# Reading the interface between a minibinder and a NUDIX protein

Our starting design is a 70-residue helical minibinder, set against a NUDIX domain-containing protein from Clostridium.

The target sequence, possibly one domain of the protein: MAKRRSKEVRVLSKLRARAIIPYEECILLIHRIREEQGAKLDYYVFPGGGVEDGENEEQCVIREVYEELGIDIKVCREIYRLRNNGEVEIFFLAEYIGGEIGTGNGAEFLCKDNGVYIPTIVPINKLKDIPLIDVVRDTLVSDLYRYKRFDCIKKREL

The starting binder: QKELVEKAIEVLKKIFSVYPDDEDKFAEIYKELASNNKKFRIALSYLGLADIKNLIVDGRKVYKILKKAQ

Computed backbone of the complex, before any changes:
């Protein structure tokens, strides 16, 4: 009877939060360029990261976006939830409300973890052409085609 | 601002280490970074490399400097 709570706590400790941030006809992403044991890695991620002790998912994504992009966002709602091997990644639709892209204190050129984090603005019609987590990218492109507007996208479990 | 310039150089060296033999790719990434990161542009201006009209040209210049230094 009492075991359920401890396992749920373990799942919550492996939680990541990401932001989908519309900007004109584009989305704000992070271009990652790094080397890992001689292998060249060049890909894109949605801004975000791991939820830390003392914060919830929305606080995490606001903190990570500020660190990575230097901007303030308003979290609107969760639109995707990706569950993979005991880890959960939540994708929030978010609104850019202030700051200037590339001015965050954690974005001092993001030269950490043997790599570079480059704030980037990617046109929505080019999303299919870049290396970005394919299940989320493809779902988002399909949903935007179907629903026409970000605020009309229906929440999905992926 | 010395720390800002030092960090900009570190970033450029890391990009070069990924693309040491691809000047075109380096110049494209240089342009992307300079276009989208105000702190990076400020560091470049201190280095005399802040001409927004010539970002690809400046990226190629930086590549050649790094290539010779390797």
């Amino acid at each position: 009877m009492a075991k359920r709570r401890s396992k749920e706590v373990r799942v919550l400790s492996k939680l990541r939060a990401r932001a989908i941030i519309p900007y004109e006809e584009c989305i704000l992403l992070i271009h990652r360029i790094r080397e890992e044991q001689g292998a060249k890695l060049d890909y894109y991620v949605f801004p975000g990261g791991g939820v830390e002790d003392g914060e919830n998912e929305e606080q995490c994504v606001i903190r990570e976006v500020y660190e990575e992009l230097g901007i303030d966002i308003k979290v609107c709602r969760e639109i995707y939830r990706l569950r993979n091997n005991g880890e959960v990644e939540i994708f929030f639709l978010a609104e850019y409300i202030g700051g200037e892209i590339g001015t965050g204190n954690g974005a001092e050129f993001l030269c950490k973890d043997n790599g570079v984090y480059i704030p980037t603005i990617v046109p929505i019609n080019k999303l299919k052409d870049i290396p970005l987590i394919d299940v989320v990218r493809d779902t988002l492109v399909s949903d935007l085609y179907r629903y026409k507007r970000f605020d009309c996208i229906k929440k999905r479990e992926l | 601002q010395k720390e800002l310039v030092e960090k900009a150089i570190e970033v450029l060296k890391k990009i070069f280490s990924v693309y040491p033999d691809d000047e075109d790719k380096f110049a494209e990434i240089y342009k992307e970074l300079a276009s989208n990161n105000k702190k990076f542009r400020i560091a470049l201006s201190y280095l005399g490399l802040a001409d927004i009209k010539n970002l690809i040209v400046d990226g190629r210049k930086v590549y050649k400097i790094l290539k010779k230094a390797q």

Every structure and verdict here comes from a model's prediction, and none from an experiment.

On the binder's first helix, Lys7, Val11, Lys14 and Ile15 cover a patch around target Phe109 and Val116, while Val18 reaches target Ile33, Arg34 and Lys40. The second helix lies against the target's strands, with Ile29 on target Ile33, Leu33 on target Ile118, and Glu32 hydrogen bonded to target His31 and Thr120. On the third helix, Lys38 and Lys39 meet the target loop around Thr103.

Each step makes one replacement in the parent, meaning the best binder so far.

## 1. Position 38

Q: What happens with arginine in place of Lys38?

A: The variant is level with the parent by the score, so lysine stays. On the third helix, Lys38 forms a salt bridge with target Glu100 and rests against target Thr103. Arginine keeps the Thr103 contact, but the salt bridge gives way to a hydrogen bond between its backbone and that of target Gly102. That particular salt bridge therefore seems dispensable.

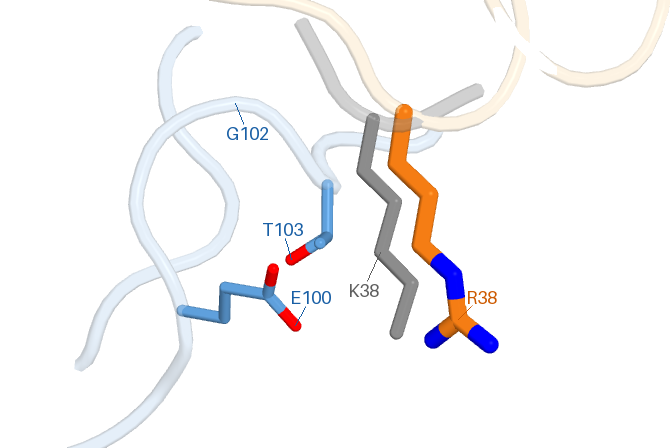
Arginine (orange) in place of Lys38 (gray), with target Glu100, Gly102 and Thr103 in blue. Each close-up shows one of several predicted models, with close polar atoms joined by dashes; the text follows the consensus of the predictions, so the two can differ.

## 2. Position 33

Q: How does phenylalanine in place of Leu33 fare?

A: By the score there is little to choose between them, and the parent stands. Leucine, on the second helix, touches target Ile118, while the aromatic ring also reaches target Phe109 and Val116. These nonpolar neighbours suit phenylalanine chemically, yet wider contact brings no clear gain.

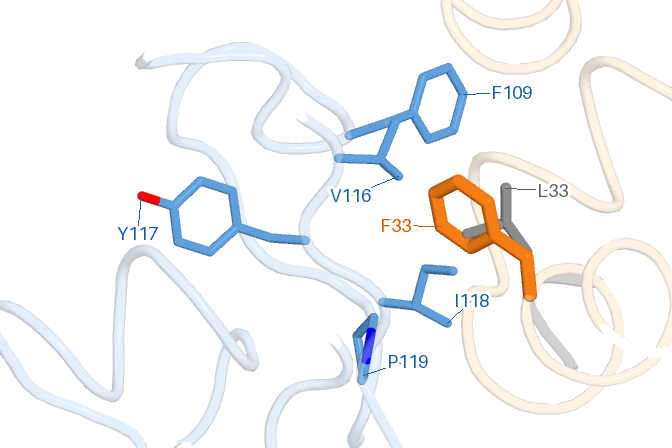
Phenylalanine in place of Leu33, with target Phe109, Val116 and Ile118.

## 3. Position 33

Q: And alanine in place of Leu33?

A: This design is superior by the score and becomes the parent. Alanine's methyl group still meets target Ile118. Elsewhere, binder Asn36 gains contact with target Thr120, and binder Tyr19 loses target Lys40. The helix may settle a little differently, though the contacts do not clearly explain the gain.

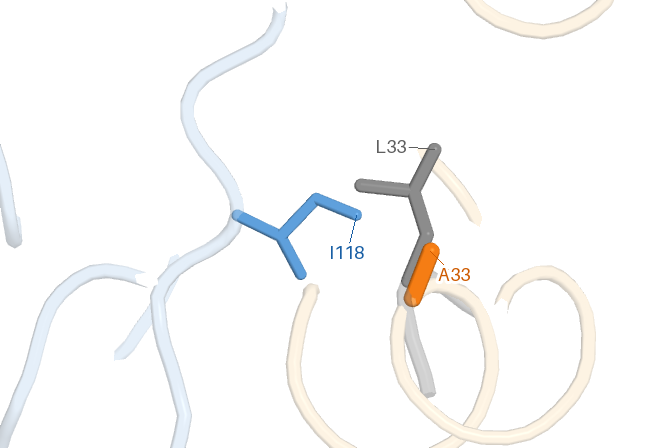
Alanine in place of Leu33, beside target Ile118.

## 4. Position 29

Q: What comes of threonine in place of Ile29?

A: The result is inferior by the score, and isoleucine stays. Both residues reach from the second helix to target Ile33. Around them, binder Leu4 and Lys7 pick up target Phe109 and binder Tyr19 picks up target Ile33, while binder Val18 loses target Lys40 and binder Asn36 loses target Thr120. A smaller, more polar side chain is probably a poorer partner for the target's isoleucine.

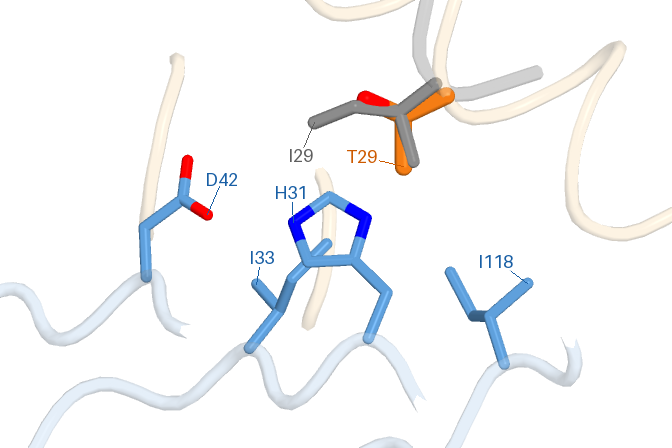
Threonine in place of Ile29, with target His31, Ile33, Asp42 and Ile118.

## 5. Position 11

Q: What does isoleucine in place of Val11 do?

A: It leaves the design inferior by the score, so valine is kept. From the first helix, valine touches target Leu110 and Val116. Isoleucine holds on to Val116 but trades Leu110 for Phe109. Both side chains are nonpolar and branched, so the likely issue is how the extra carbon fits against this loop.

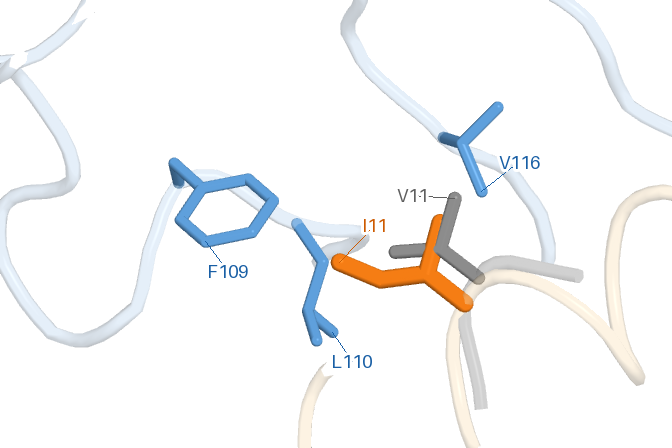
Isoleucine in place of Val11, with target Phe109, Leu110 and Val116.

## 6. Position 15

Q: Suppose we put threonine in place of Ile15. What follows?

A: The variant is far inferior by the score and is dropped. Ile15, on the first helix, lies against target Val116. With threonine, the binder can no longer be placed reliably on the target, so there are no new contacts to read. Plausibly, a shorter side chain bearing a hydroxyl disrupts a hydrophobic patch.

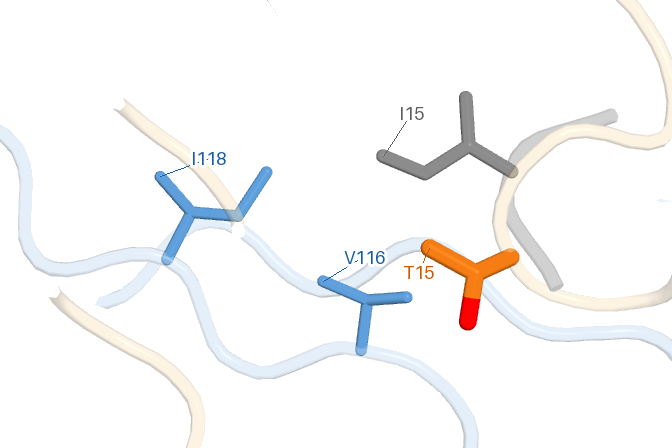
Threonine in place of Ile15, with target Val116 and Ile118.

## 7. Position 32

Q: How about tryptophan in place of Glu32?

A: By the score it is far inferior, and glutamate stays. On the second helix, Glu32 hydrogen bonds to target His31 and Thr120 and also lies against target Ile118. The variant yields no trustworthy complex. Tryptophan cannot accept hydrogen bonds as a carboxylate does, and it is much bulkier, so either difference could be responsible.

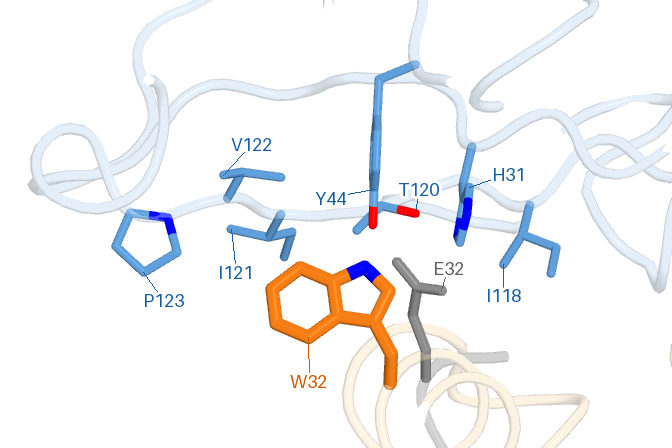
Tryptophan in place of Glu32, with target His31, Ile118 and Thr120.

## 8. Position 18

Q: Where does aspartate in place of Val18 leave the design?

A: Far inferior to the parent by the score, so valine remains. Val18 ends the first helix, nestled against target Ile33, Arg34 and Lys40. With aspartate, the binder's position becomes uncertain. The basic neighbours might seem to invite an acid, but valine may be using their hydrocarbon portions, and burying a charge beside isoleucine is generally costly.

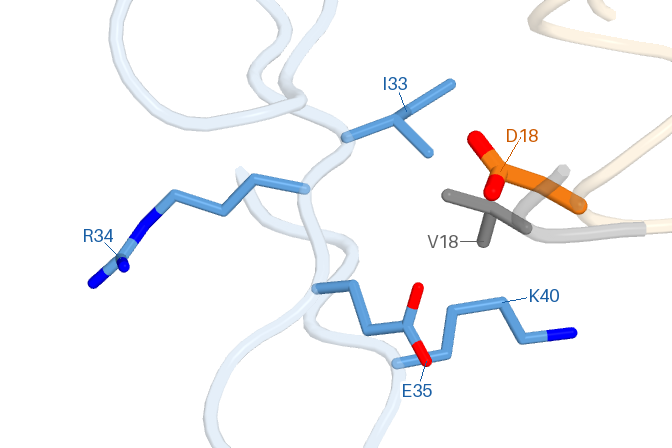
Aspartate in place of Val18, with target Ile33, Arg34, Glu35 and Lys40.

## 9. Position 29

Q: What do you expect from arginine in place of Ile29?

A: This replacement is far inferior by the score and is discarded. Isoleucine sits against target Ile33, whereas the arginine variant has no dependable placement. Taken with threonine, this suggests that the site prefers a nonpolar side chain and tolerates a long, charged one even less than a small, polar one.

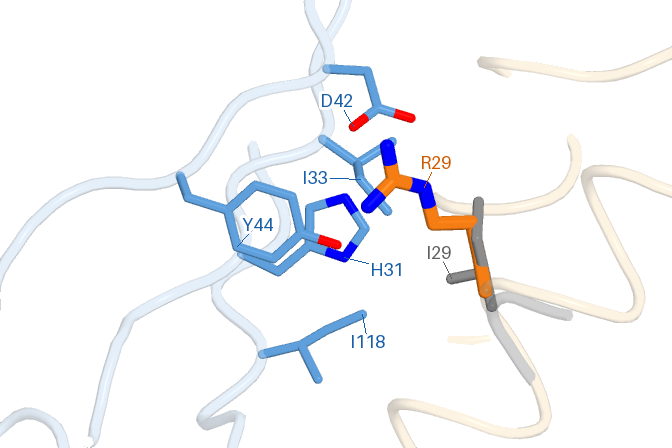
Arginine in place of Ile29, laid onto the parent's pose, with target His31, Ile33, Asp42 and Ile118.

## 10. Position 39

Q: What is the effect of glutamate in place of Lys39?

A: The design comes out far inferior by the score, and lysine is retained. In the parent, this third-helix residue touches target Thr103 and hydrogen bonds to target Asn105. After the charge reversal, no convincing arrangement emerges. A negative charge may be unwelcome beside this target loop, which already carries Glu108.

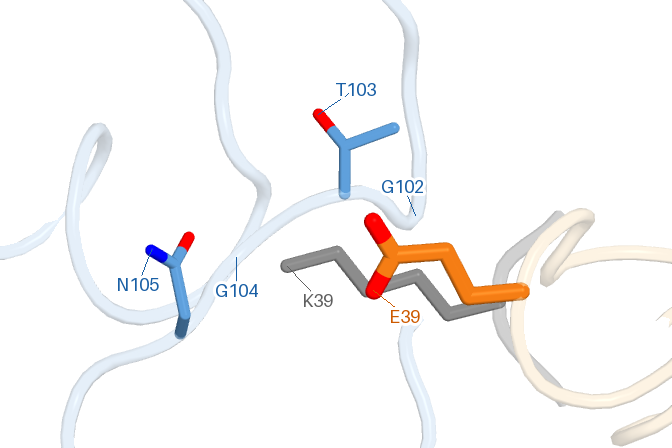
Glutamate in place of Lys39, laid onto the parent's pose, with target Gly102, Thr103, Gly104 and Asn105.

## 11. Position 37

Q: How does leucine in place of Asn37 fare?

A: It is superior by the score and joins Ala33 in the new parent. Asn37, in the loop between the second and third helices, only grazes target Gly102 and Pro119. Leucine settles against target Ile118 and Pro119. Binder Asn36 also shifts from target Thr120 to Pro119, and binder Lys39 loses its hydrogen bond to target Asn105. The gain probably comes from covering nonpolar surface that asparagine leaves largely unused.

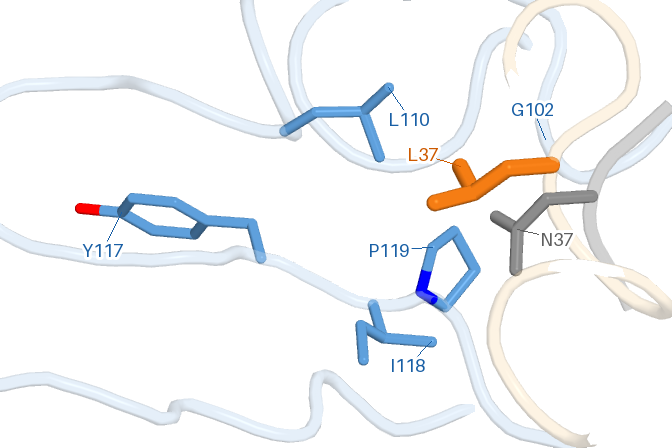
Leucine in place of Asn37, with target Gly102, Ile118 and Pro119.

## 12. Position 33

Q: With Leu37 present, what does leucine in place of Ala33 do?

A: The two designs are about equal by the score, so alanine stays. Either residue touches target Ile118. With leucine, binder Lys7 gains target Leu110, binder Ile15 gains target Val116, and binder Val18 gains a backbone hydrogen bond to target Lys40, but binder Leu37 loses target Ile118. Alanine's earlier advantage apparently depends on its neighbours, perhaps because positions 33 and 37 share a patch of the target.

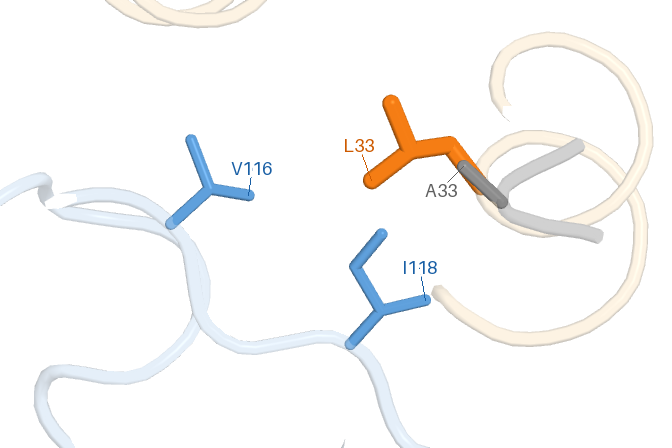
Leucine in place of Ala33, with target Val116 and Ile118.

## 13. Position 40

Q: What happens with leucine in place of Phe40?

A: By the score the variant is far inferior, and phenylalanine is kept. In the parent, this third-helix residue has no consistent contact with the target, yet with leucine the complex cannot be modelled with confidence. The contacts do not explain this. The ring may support the binder's own fold.

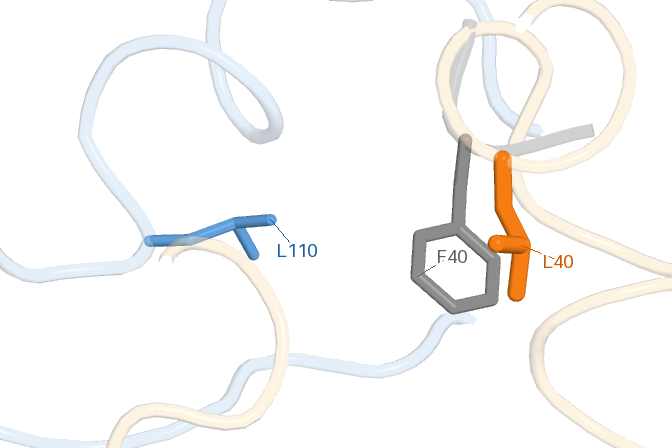
Leucine in place of Phe40, with target Leu110.

## 14. Position 14

Q: What comes of leucine in place of Lys14?

A: The design is superior by the score, and Leu14 is carried forward with Ala33 and Leu37. In the parent, this first-helix lysine touches only target Val116. Leucine keeps that contact and adds target Ile33, Arg34 and Gly115. An uncharged side chain may sit more comfortably between these stretches of the target, particularly beside the positive Arg34.

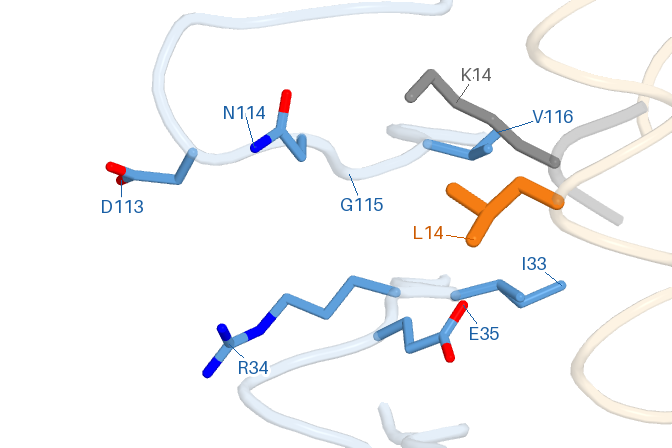
Leucine in place of Lys14, with target Ile33, Arg34, Gly115 and Val116.

## 15. Position 14

Q: And glutamine in place of Leu14?

A: The score shows essentially a tie, so leucine remains. Glutamine keeps target Val116, gives up target Ile33 and Arg34, and hydrogen bonds to the backbone of target Gly115. Nearby, binder Val18 exchanges target Lys40 for Arg34. The hydrogen bond may offset the lost packing, or the main benefit of both residues may be the absence of lysine's charge.

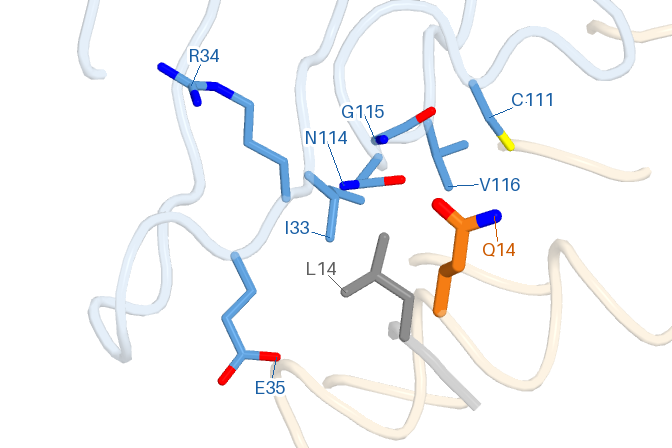
Glutamine in place of Leu14, with target Ile33, Arg34, Gly115 and Val116.

## 16. Position 37

Q: What do you expect from phenylalanine in place of Leu37?

A: It proves inferior by the score, and leucine stays. In this parent, the loop leucine touches target Phe109, Ile118 and Pro119, of which phenylalanine keeps only Pro119. Binder Glu32 gains contact with target Thr120, but binder Asn36 loses its hydrogen bond to the backbone of target Pro119. The rigid ring seems to fit poorly, suggesting that shape matters here as well as hydrophobicity.

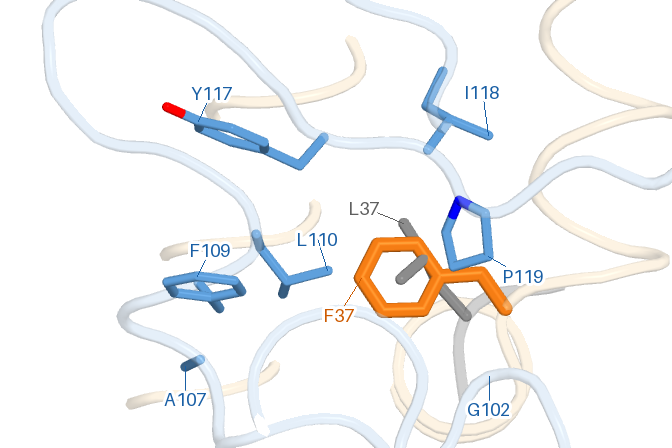
Phenylalanine in place of Leu37, with target Phe109, Ile118 and Pro119.

## 17. Position 39

Q: How about phenylalanine in place of Lys39?

A: It is on a par with the parent by the score, and lysine stays. Lys39 now leans on target Phe109, whereas phenylalanine lies against target Gly106 and Ala107 in the same loop. A positive charge appears unnecessary in this parent, which suggests that glutamate's trouble lies in the negative charge it introduces.

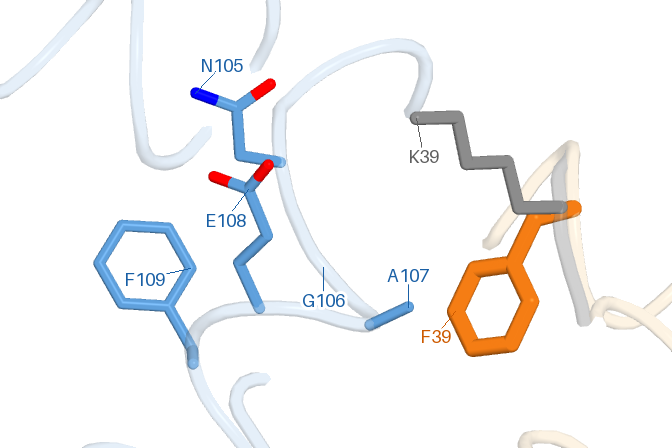
Phenylalanine in place of Lys39, with target Gly106, Ala107 and Phe109.

## What the target asks of a binder

The best design overall has leucine in place of Lys14, alanine in place of Leu33 and leucine in place of Asn37. It is far superior to the start by the score, and its interface is predicted with confidence.

Its sequence: QKELVEKAIEVLKLIFSVYPDDEDKFAEIYKEAASNLKKFRIALSYLGLADIKNLIVDGRKVYKILKKAQ

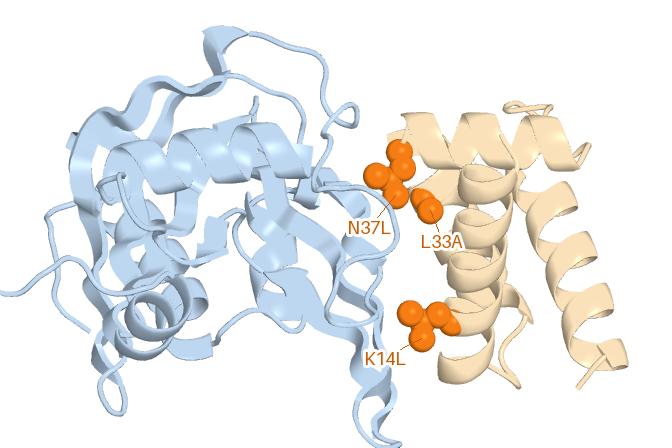
The whole final complex, with the target pale blue, the binder pale orange and the side chains that differ from the start as orange spheres.

The predictions favor a binder that covers target Ile33, Phe109, Val116, Ile118 and Pro119 with well-fitted aliphatic side chains. Binder Val11, Val18, Ile29 and Leu37 carry much of this surface, and Ile15 appears to support it. At binder position 14 they favor an uncharged residue, either leucine for packing or glutamine for a hydrogen bond to the target backbone.

They also favor keeping binder Glu32 as the polar partner of target His31 and Thr120, and keeping binder Phe40, which touches target Phe109 in the final complex. Other binder positions allow more freedom: alanine or leucine at 33 once Leu37 is present, lysine or arginine at 38, and lysine or phenylalanine at 39.

On the binder, the predictions argue against polar side chains at 15 and 29, acids at 18 and 39, tryptophan at 32, leucine at 40, and extra bulk at 11 and 37, where even a nonpolar replacement can be the poorer fit.